Q: What is the target, and where does the nanobody sit?

A: It is a bacterial HIT domain-containing protein. The site combines an N-terminal helix, strand histidines and several loops. Every structure and outcome here is an in silico prediction, with binding judged by a model rather than measured.

Q: Here are the sequences, each numbered sequentially, without antibody numbering.

Target: MSTLIHQRVEMARAGENPSVVCRLPSGWAVLGDTQVTPGYTILLSDPVVLDLNALSLEERVVYLRDMSIIGDALLEVTGAMLINYETLGNSERALHTHIVPRYADEPDEQRRGPIWMSDTSKTPKFDLERDRELMDRIAQAIQKRLNSLETHS

Starting nanobody: QVQLVESGGGLVQAGGSLRLSCAASRRISDFFAMAWFRQAPGKEREFVAKILLEFNATTYGDSVKGRFTISRDNAEYLVYLQMDSLKPEDTAVYYCAAQESDLGPGNSDDYDYWGQGTQVTVSS

Computed backbone of the complex, before any changes:
């Protein structure tokens, strides 16, 4: 059965996923459907695999590196205090990682746990017109770091 | 296809208690989250409580915190809302909702499945 991840990656490959920030060696950075915090991004593995352990060690190192590069880019372009990296799989059974910026001015109840444990019922949805400038800044910060890897090897 | 069916609503005096049930046609551990929402006439739908089924972790809206408790059945097909110290302001239609995937974080527009609702009326 095709997962939502398979669908989103197919759309990204076709240039039809409006939330795509950019391609990385291990997959796609996309903004999350609901911006639970500003800049919430997801790394979608491409090729789509079940989980981290379905990747060879070499592939897994690339995925984890790409994940952290997205986090660095978010720290550069947002006012985030830190990044939460959440690689789950119980409900959506294909490899993806939530990359969630966390802010010092979050309400106390929200700040002390995973964002999903707070009341997110009023957070804005992804909106291409509103979010385009942020997406472009994230993409540029990611690409700069990817280019830097090539010059150091 | 997933069906959610609420039950347990009714008329109750202020200060009383009710327990709502939501029966799912599928094992609830397969969902990322299940939640209760409520809607009073002329008002927007309001978040009441959620349970993150991967973590068995609960979150409540400010207006019900300390009075309501969301929980799950050991048989894995029911979610409950225990409502204590009920107030007339709690009068609403209560809806059960389920979010299948962690890709859509659960604001009210992002739940995939909804029940038909059950009326709770709290008289003074």
């Amino acid at each position: 059965m095709s997962t939502l991840i398979h669908q989103r990656v197919e759309m990204a490959r076709a240039g039809e996923n409006p939330s795509v920030v950019c391609r990385l060696p291990s997959g796609w950075a996309v903004l999350g459907d609901t911006q639970v915090t500003p800049g919430y991004t997801i790394l979608l593995s491409d090729p789509v695999v079940l989980d981290l352990n379905a990747l060879s060690l070499e592939e897994r190192v690339v995925y984890l590196r790409d994940m952290s590069i997205i986090g660095d880019a978010l720290l550069e372009v947002t006012g985030a205090m830190l990044i939460n990296y959440e690689t789950l799989g119980n409900s959506e059974r294909a490899l993806h990682t939530h990359i969630v910026p966390r802010y010092a001015d979050e309400p106390d109840e929200q700040r002390r746990g995973p964002i999903w444990m707070s009341d997110t019922s009023k957070t804005p949805k992804f909106d291409l017109e509103r979010d385009r400038e942020l997406m472009d800044r994230i993409a540029q910060a990611i690409q700069k770091r990817l280019n830097s890897l090539e010059t150091h090897s | 296809q997933v069906q959610l069916v609420e039950s347990g609503g009714g008329l109750v005096q202020a200060g009383g208690s009710l327990r709502l049930s939501c029966a799912a046609s599928r094992r609830i551990s397969d969902f990322f989250a299940m939640a209760w929402f409520r809607q009073a006439p002329g008002k927007e739908r309001e978040f009441v409580a959620k349970i993150l089924l991967e973590f068995n972790a609960t979150t409540y809206g400010d207006s019900v915190k300390g009075r309501f408790t969301i929980s799950r059945d050991n048989a894995e097909y029911l979610v409950y809302l225990q409502m204590d110290s009920l107030k007339p302001e709690d009068t609403a239609v209560y809806y059960c909702a389920a979010q299948e995937s962690d890709l859509g974080p659960g604001n009210s527009d992002d739940y995939d499945y909804w029940g038909q609702g059950t009326q709770v009326t709290v008289s003074s």

Each mutant is compared with the incumbent, the best design so far. What about nanobody mutations L to F at position 52, L to M at 103 and D to S at 109?

A: L52 in CDR2 packs against target W116 and M117. In CDR3, L103 contacts target L4, I5, I42, E92 and H96, while D109 grazes target K125. The combination is predicted to diminish binding. M103 trades target E92 for L44, and nanobody K50 loses its hydrogen bonds to the target backbone. That loss may matter, but no single mutation can be blamed.

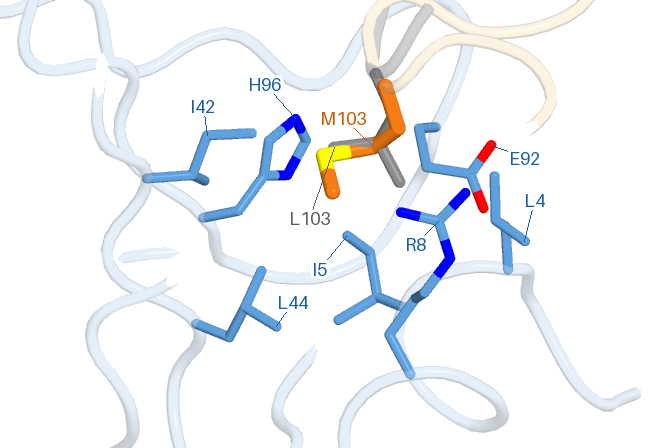
L to M at position 103 near target L4, I5, I42 and H96, with the old side chain gray, the new one orange and target residues blue. Here and below, any dashes link polar atoms that lie close in one sampled model; only those that persist from model to model count as bonds in the text.

Q: And E to R at position 100?

A: This CDR3 glutamate only brushes target S91. The mutation is predicted to be neutral, so the incumbent stays. Arginine is just as peripheral, which may explain the tolerance, although nanobody E54 loses a hydrogen bond to target S91.

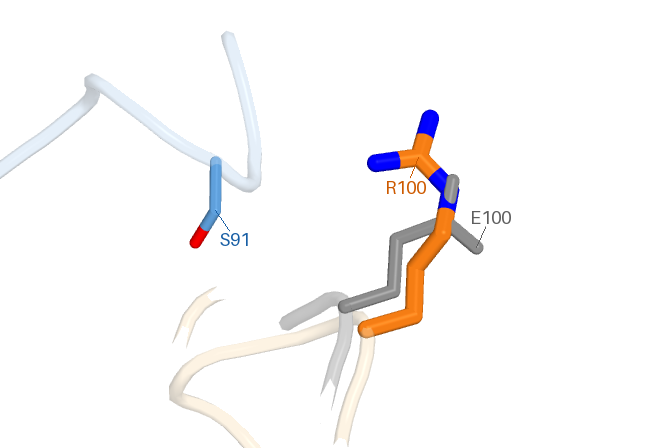
E to R at position 100 beside target S91.

Q: K to S at position 50?

A: K50 in CDR2 hydrogen-bonds to the backbone of target W116 and S118. Serine scores far below the incumbent, and the model cannot place the nanobody with confidence. It is probably too short to reach the carbonyls that lysine's amino group serves.

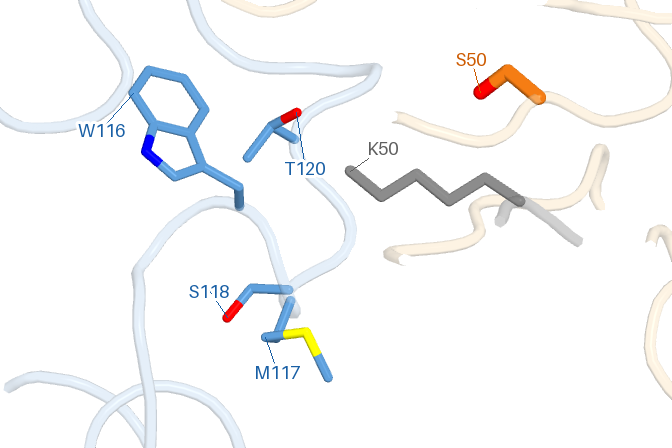
K to S at position 50 with target W116, M117, S118 and T120.

Q: What of F to M at position 32, E to T at 100 and D to Y at 110?

A: F32 in CDR1 rests on target W116, and E100 skims target S91. D110 in CDR3 hydrogen-bonds to target T34 and forms a salt bridge with target K125. Together the mutations are predicted to be severely damaging, leaving no reliable pose. Losing the aromatic contact or the charge pair could each contribute.

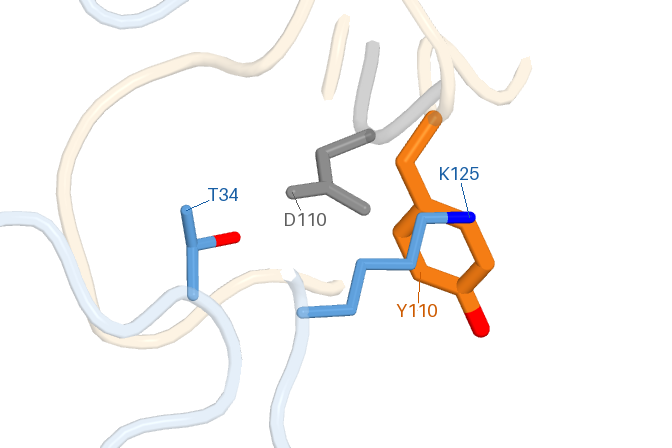
D to Y at position 110 with target T34 and K125.

Q: D to R at position 30, F to R at 31 and L to D at 52?

A: The two CDR1 residues lie at the fringe of target S91, while L52 covers target W116 and M117. This mutant is predicted to diminish binding sharply, and its placement is uncertain. Aspartate plausibly suits that nonpolar patch poorly, though the arginines may share the blame.

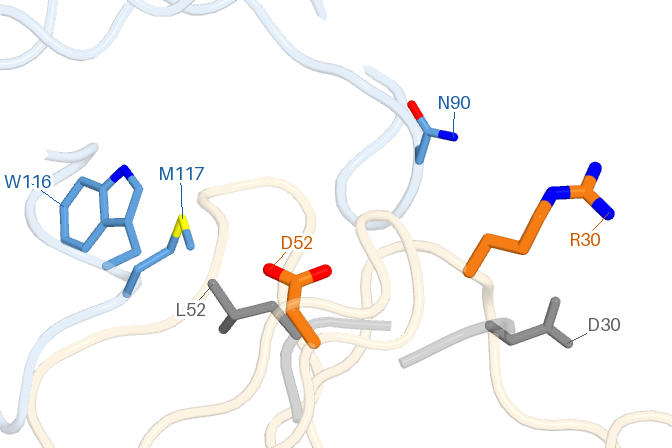
D to R at position 30 and L to D at 52, overlaid on the incumbent's pose near target N90, W116 and M117.

Q: L to R at position 103?

A: L103 nestles among target L4, I5 and I42, also touching E92 and H96. Arginine is predicted to be strongly deleterious, and no dependable pose emerges. Burying a long, charged side chain among those aliphatic residues is probably costly.

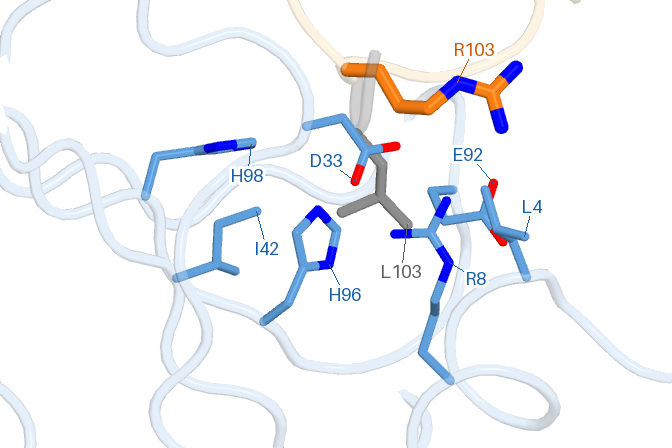
L to R at position 103, overlaid on the incumbent's pose near target L4, R8, I42 and H96.

Q: How about F to Y at position 32, L to I at 52 and S to Q at 101?

A: F32 and L52 share target W116, and S101 in CDR3 hydrogen-bonds to target E92. The mutant scores below the incumbent. The nanobody sits differently, with Q101 against target L4 and neither Y32 nor I52 holding a consistent contact. Which mutation moves it is unclear.

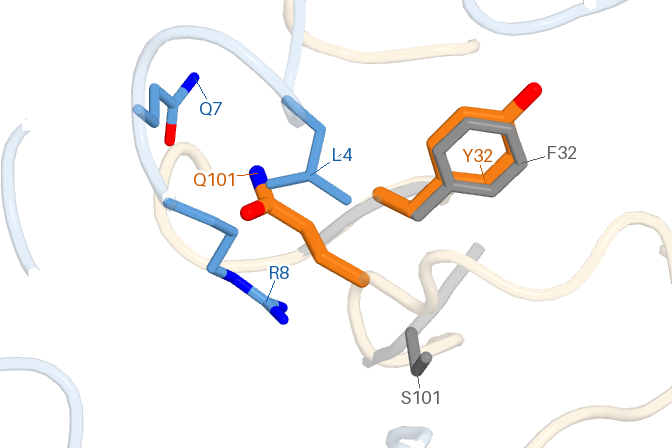
S to Q at position 101 and F to Y at 32, with the incumbent overlaid on the mutant's pose near target L4, Q7 and R8.

Q: D to Q at position 102?

A: D102 in CDR3 hydrogen-bonds to and packs against target H96 and H98. Glutamine is predicted to be highly damaging, with no trustworthy pose. The histidines likely favor a short carboxylate that accepts hydrogen bonds, whereas glutamine is longer and uncharged.

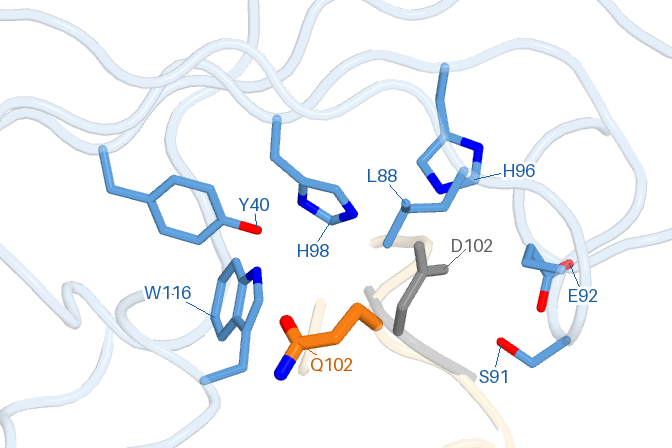
D to Q at position 102, overlaid on the incumbent's pose near target Y40, H96 and H98.

Q: D to G at position 109?

A: D109 has only glancing contact with target K125. Glycine is predicted to be tolerated, scoring about level, and is not carried forward. It stays marginal, while the backbone of nanobody G106 gains a hydrogen bond to target D33. The aspartate seems to contribute little here.

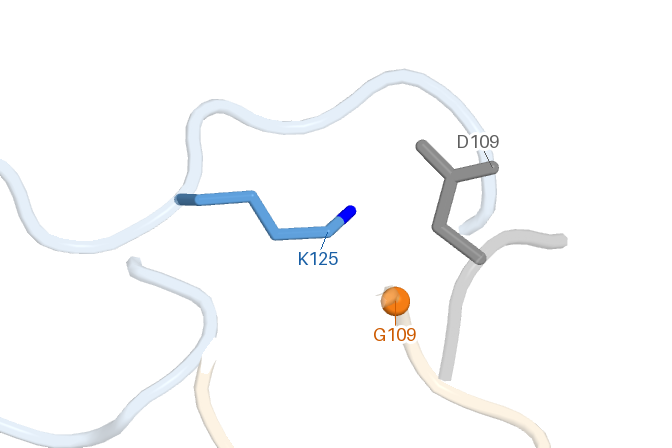
D to G at position 109 beside target K125.

Q: N to F at position 107?

A: N107 in CDR3 scarcely meets target K125. Phenylalanine scores far below the incumbent and yields no convincing pose. So faint an original contact does not explain this; perhaps the ring disturbs the shape of CDR3.

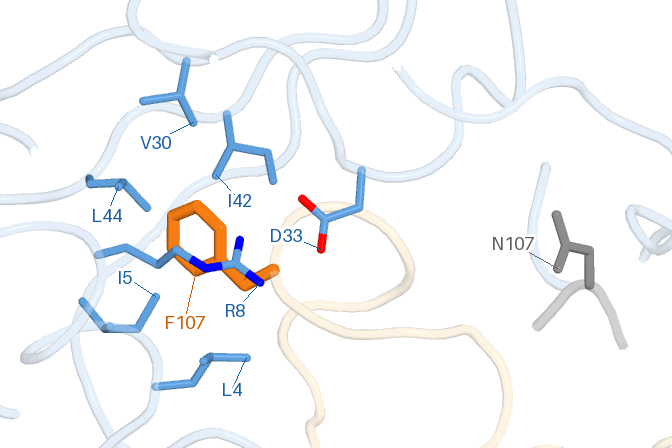
N to F at position 107, overlaid on the incumbent's pose near target L4, I5, D33 and I42.

Q: A to V at position 57?

A: A57 in CDR2 lies against target M117. The mutation is predicted to be deleterious. Valine keeps that contact, but nanobody F32 leaves target W116 and nanobody L52 leaves M117. The salt bridge to target K125 also passes from nanobody D110 to D109. The branched side chain may nudge the whole interface.

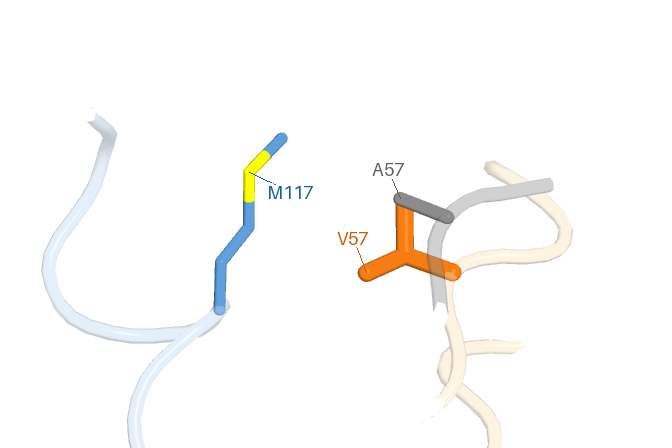
A to V at position 57 beside target M117.

Q: P to M at position 105?

A: P105 in CDR3 makes no lasting contact with the target. Methionine is predicted to boost binding, and this mutant becomes the incumbent. M105 packs against target T34, V36, Y40, H98, I115 and W116, and its backbone hydrogen-bonds to target T120. Nanobody N107 settles against target T34 and K125, though D102 loses its packing on the histidines. A flexible, nonpolar side chain apparently fills a pocket that proline leaves empty.

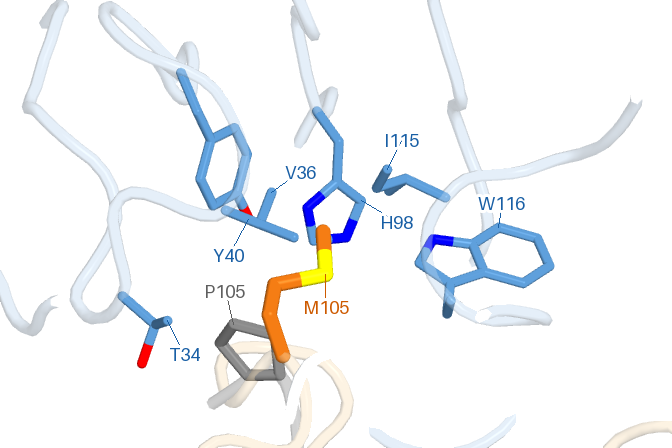
P to M at position 105 among target T34, V36, Y40, H98, I115 and W116.

Q: What about E to R at position 100 on this incumbent?

A: E100 still only brushes target S91. This time arginine is predicted to be beneficial, and it is carried forward. It remains at the margin, so contacts do not explain the gain. Reversing the charge near target E92 might help, but the earlier neutral result suggests that any benefit depends on the background.

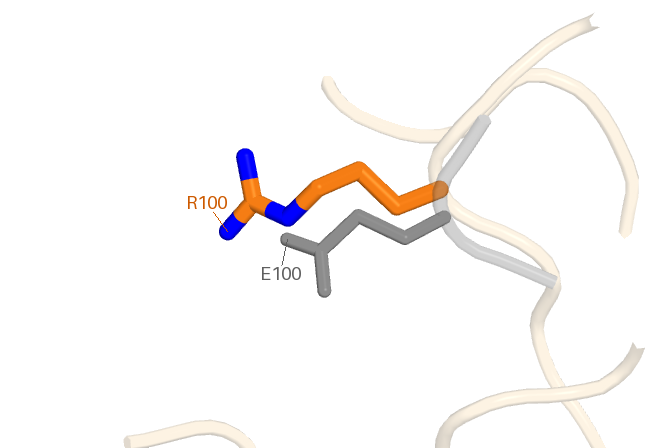
E to R at position 100, with no target residue close enough to be drawn.

Q: E to V at position 54, T to V at 59 and S to E at 108?

A: In CDR2, E54 touches target N90 and hydrogen-bonds to its backbone. T59 does likewise with target M117 and also touches S118. S108 in CDR3 grazes target S121. The set is predicted to be advantageous and becomes the incumbent. Both valines keep the packing without the hydrogen bonds, and E108 stays peripheral. Those bonds appear dispensable, but no mutation can be credited alone.

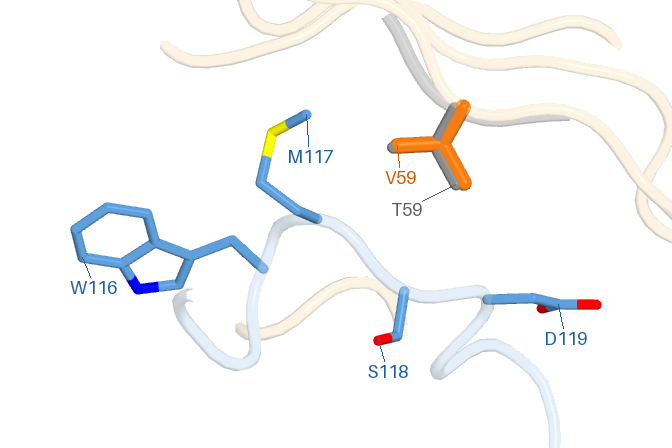
T to V at position 59 with target W116, M117, S118 and D119.

Q: S to R at position 101?

A: S101 hydrogen-bonds to target E92. Arginine scores far below the incumbent, which therefore stays. R101 reaches target L4 and forms a salt bridge with E92, but nanobody R100 loses the bridge to E92 that it has by now acquired, and nanobody D102 loses its hydrogen bonds to target S91. The larger residue seems to displace its neighbors.

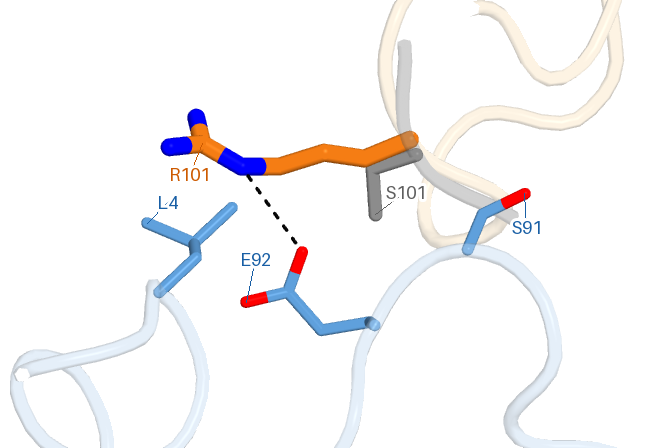
S to R at position 101 with target L4, S91 and E92.

Q: Which design is best overall?

A: The one with P to M at position 105, E to R at 100, E to V at 54, T to V at 59 and S to E at 108. It scores far above the start, with a confidently predicted interface.

Final nanobody: QVQLVESGGGLVQAGGSLRLSCAASRRISDFFAMAWFRQAPGKEREFVAKILLVFNATVYGDSVKGRFTISRDNAEYLVYLQMDSLKPEDTAVYYCAAQRSDLGMGNEDDYDYWGQGTQVTVSS

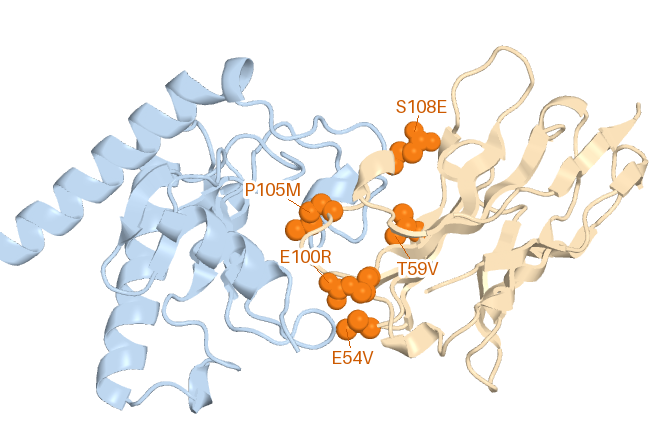
The final complex, with the target pale blue, the nanobody pale orange and side chains that differ from the start as orange spheres.

Q: What does this target want from a binder?

A: In CDR3, the predictions favor a short acid at 102 for target H96 and H98, leucine at 103 for target L4 and I5, and methionine at 105 for the pocket by target V36, Y40 and W116. Near target E92 they favor a small serine at 101 and, in the later background, arginine at 100.

In CDR2, they favor lysine at 50 for the backbone of target W116 and S118, and alanine at 57 against target M117. The best design also keeps F32 and L52 on target W116, and D110 paired with target K125, although these are only varied in combinations.

The predictions argue against shortening 50, swapping the acid at 102 for an amide, putting positive charge at 103, or adding bulk at 57, 101 or 107.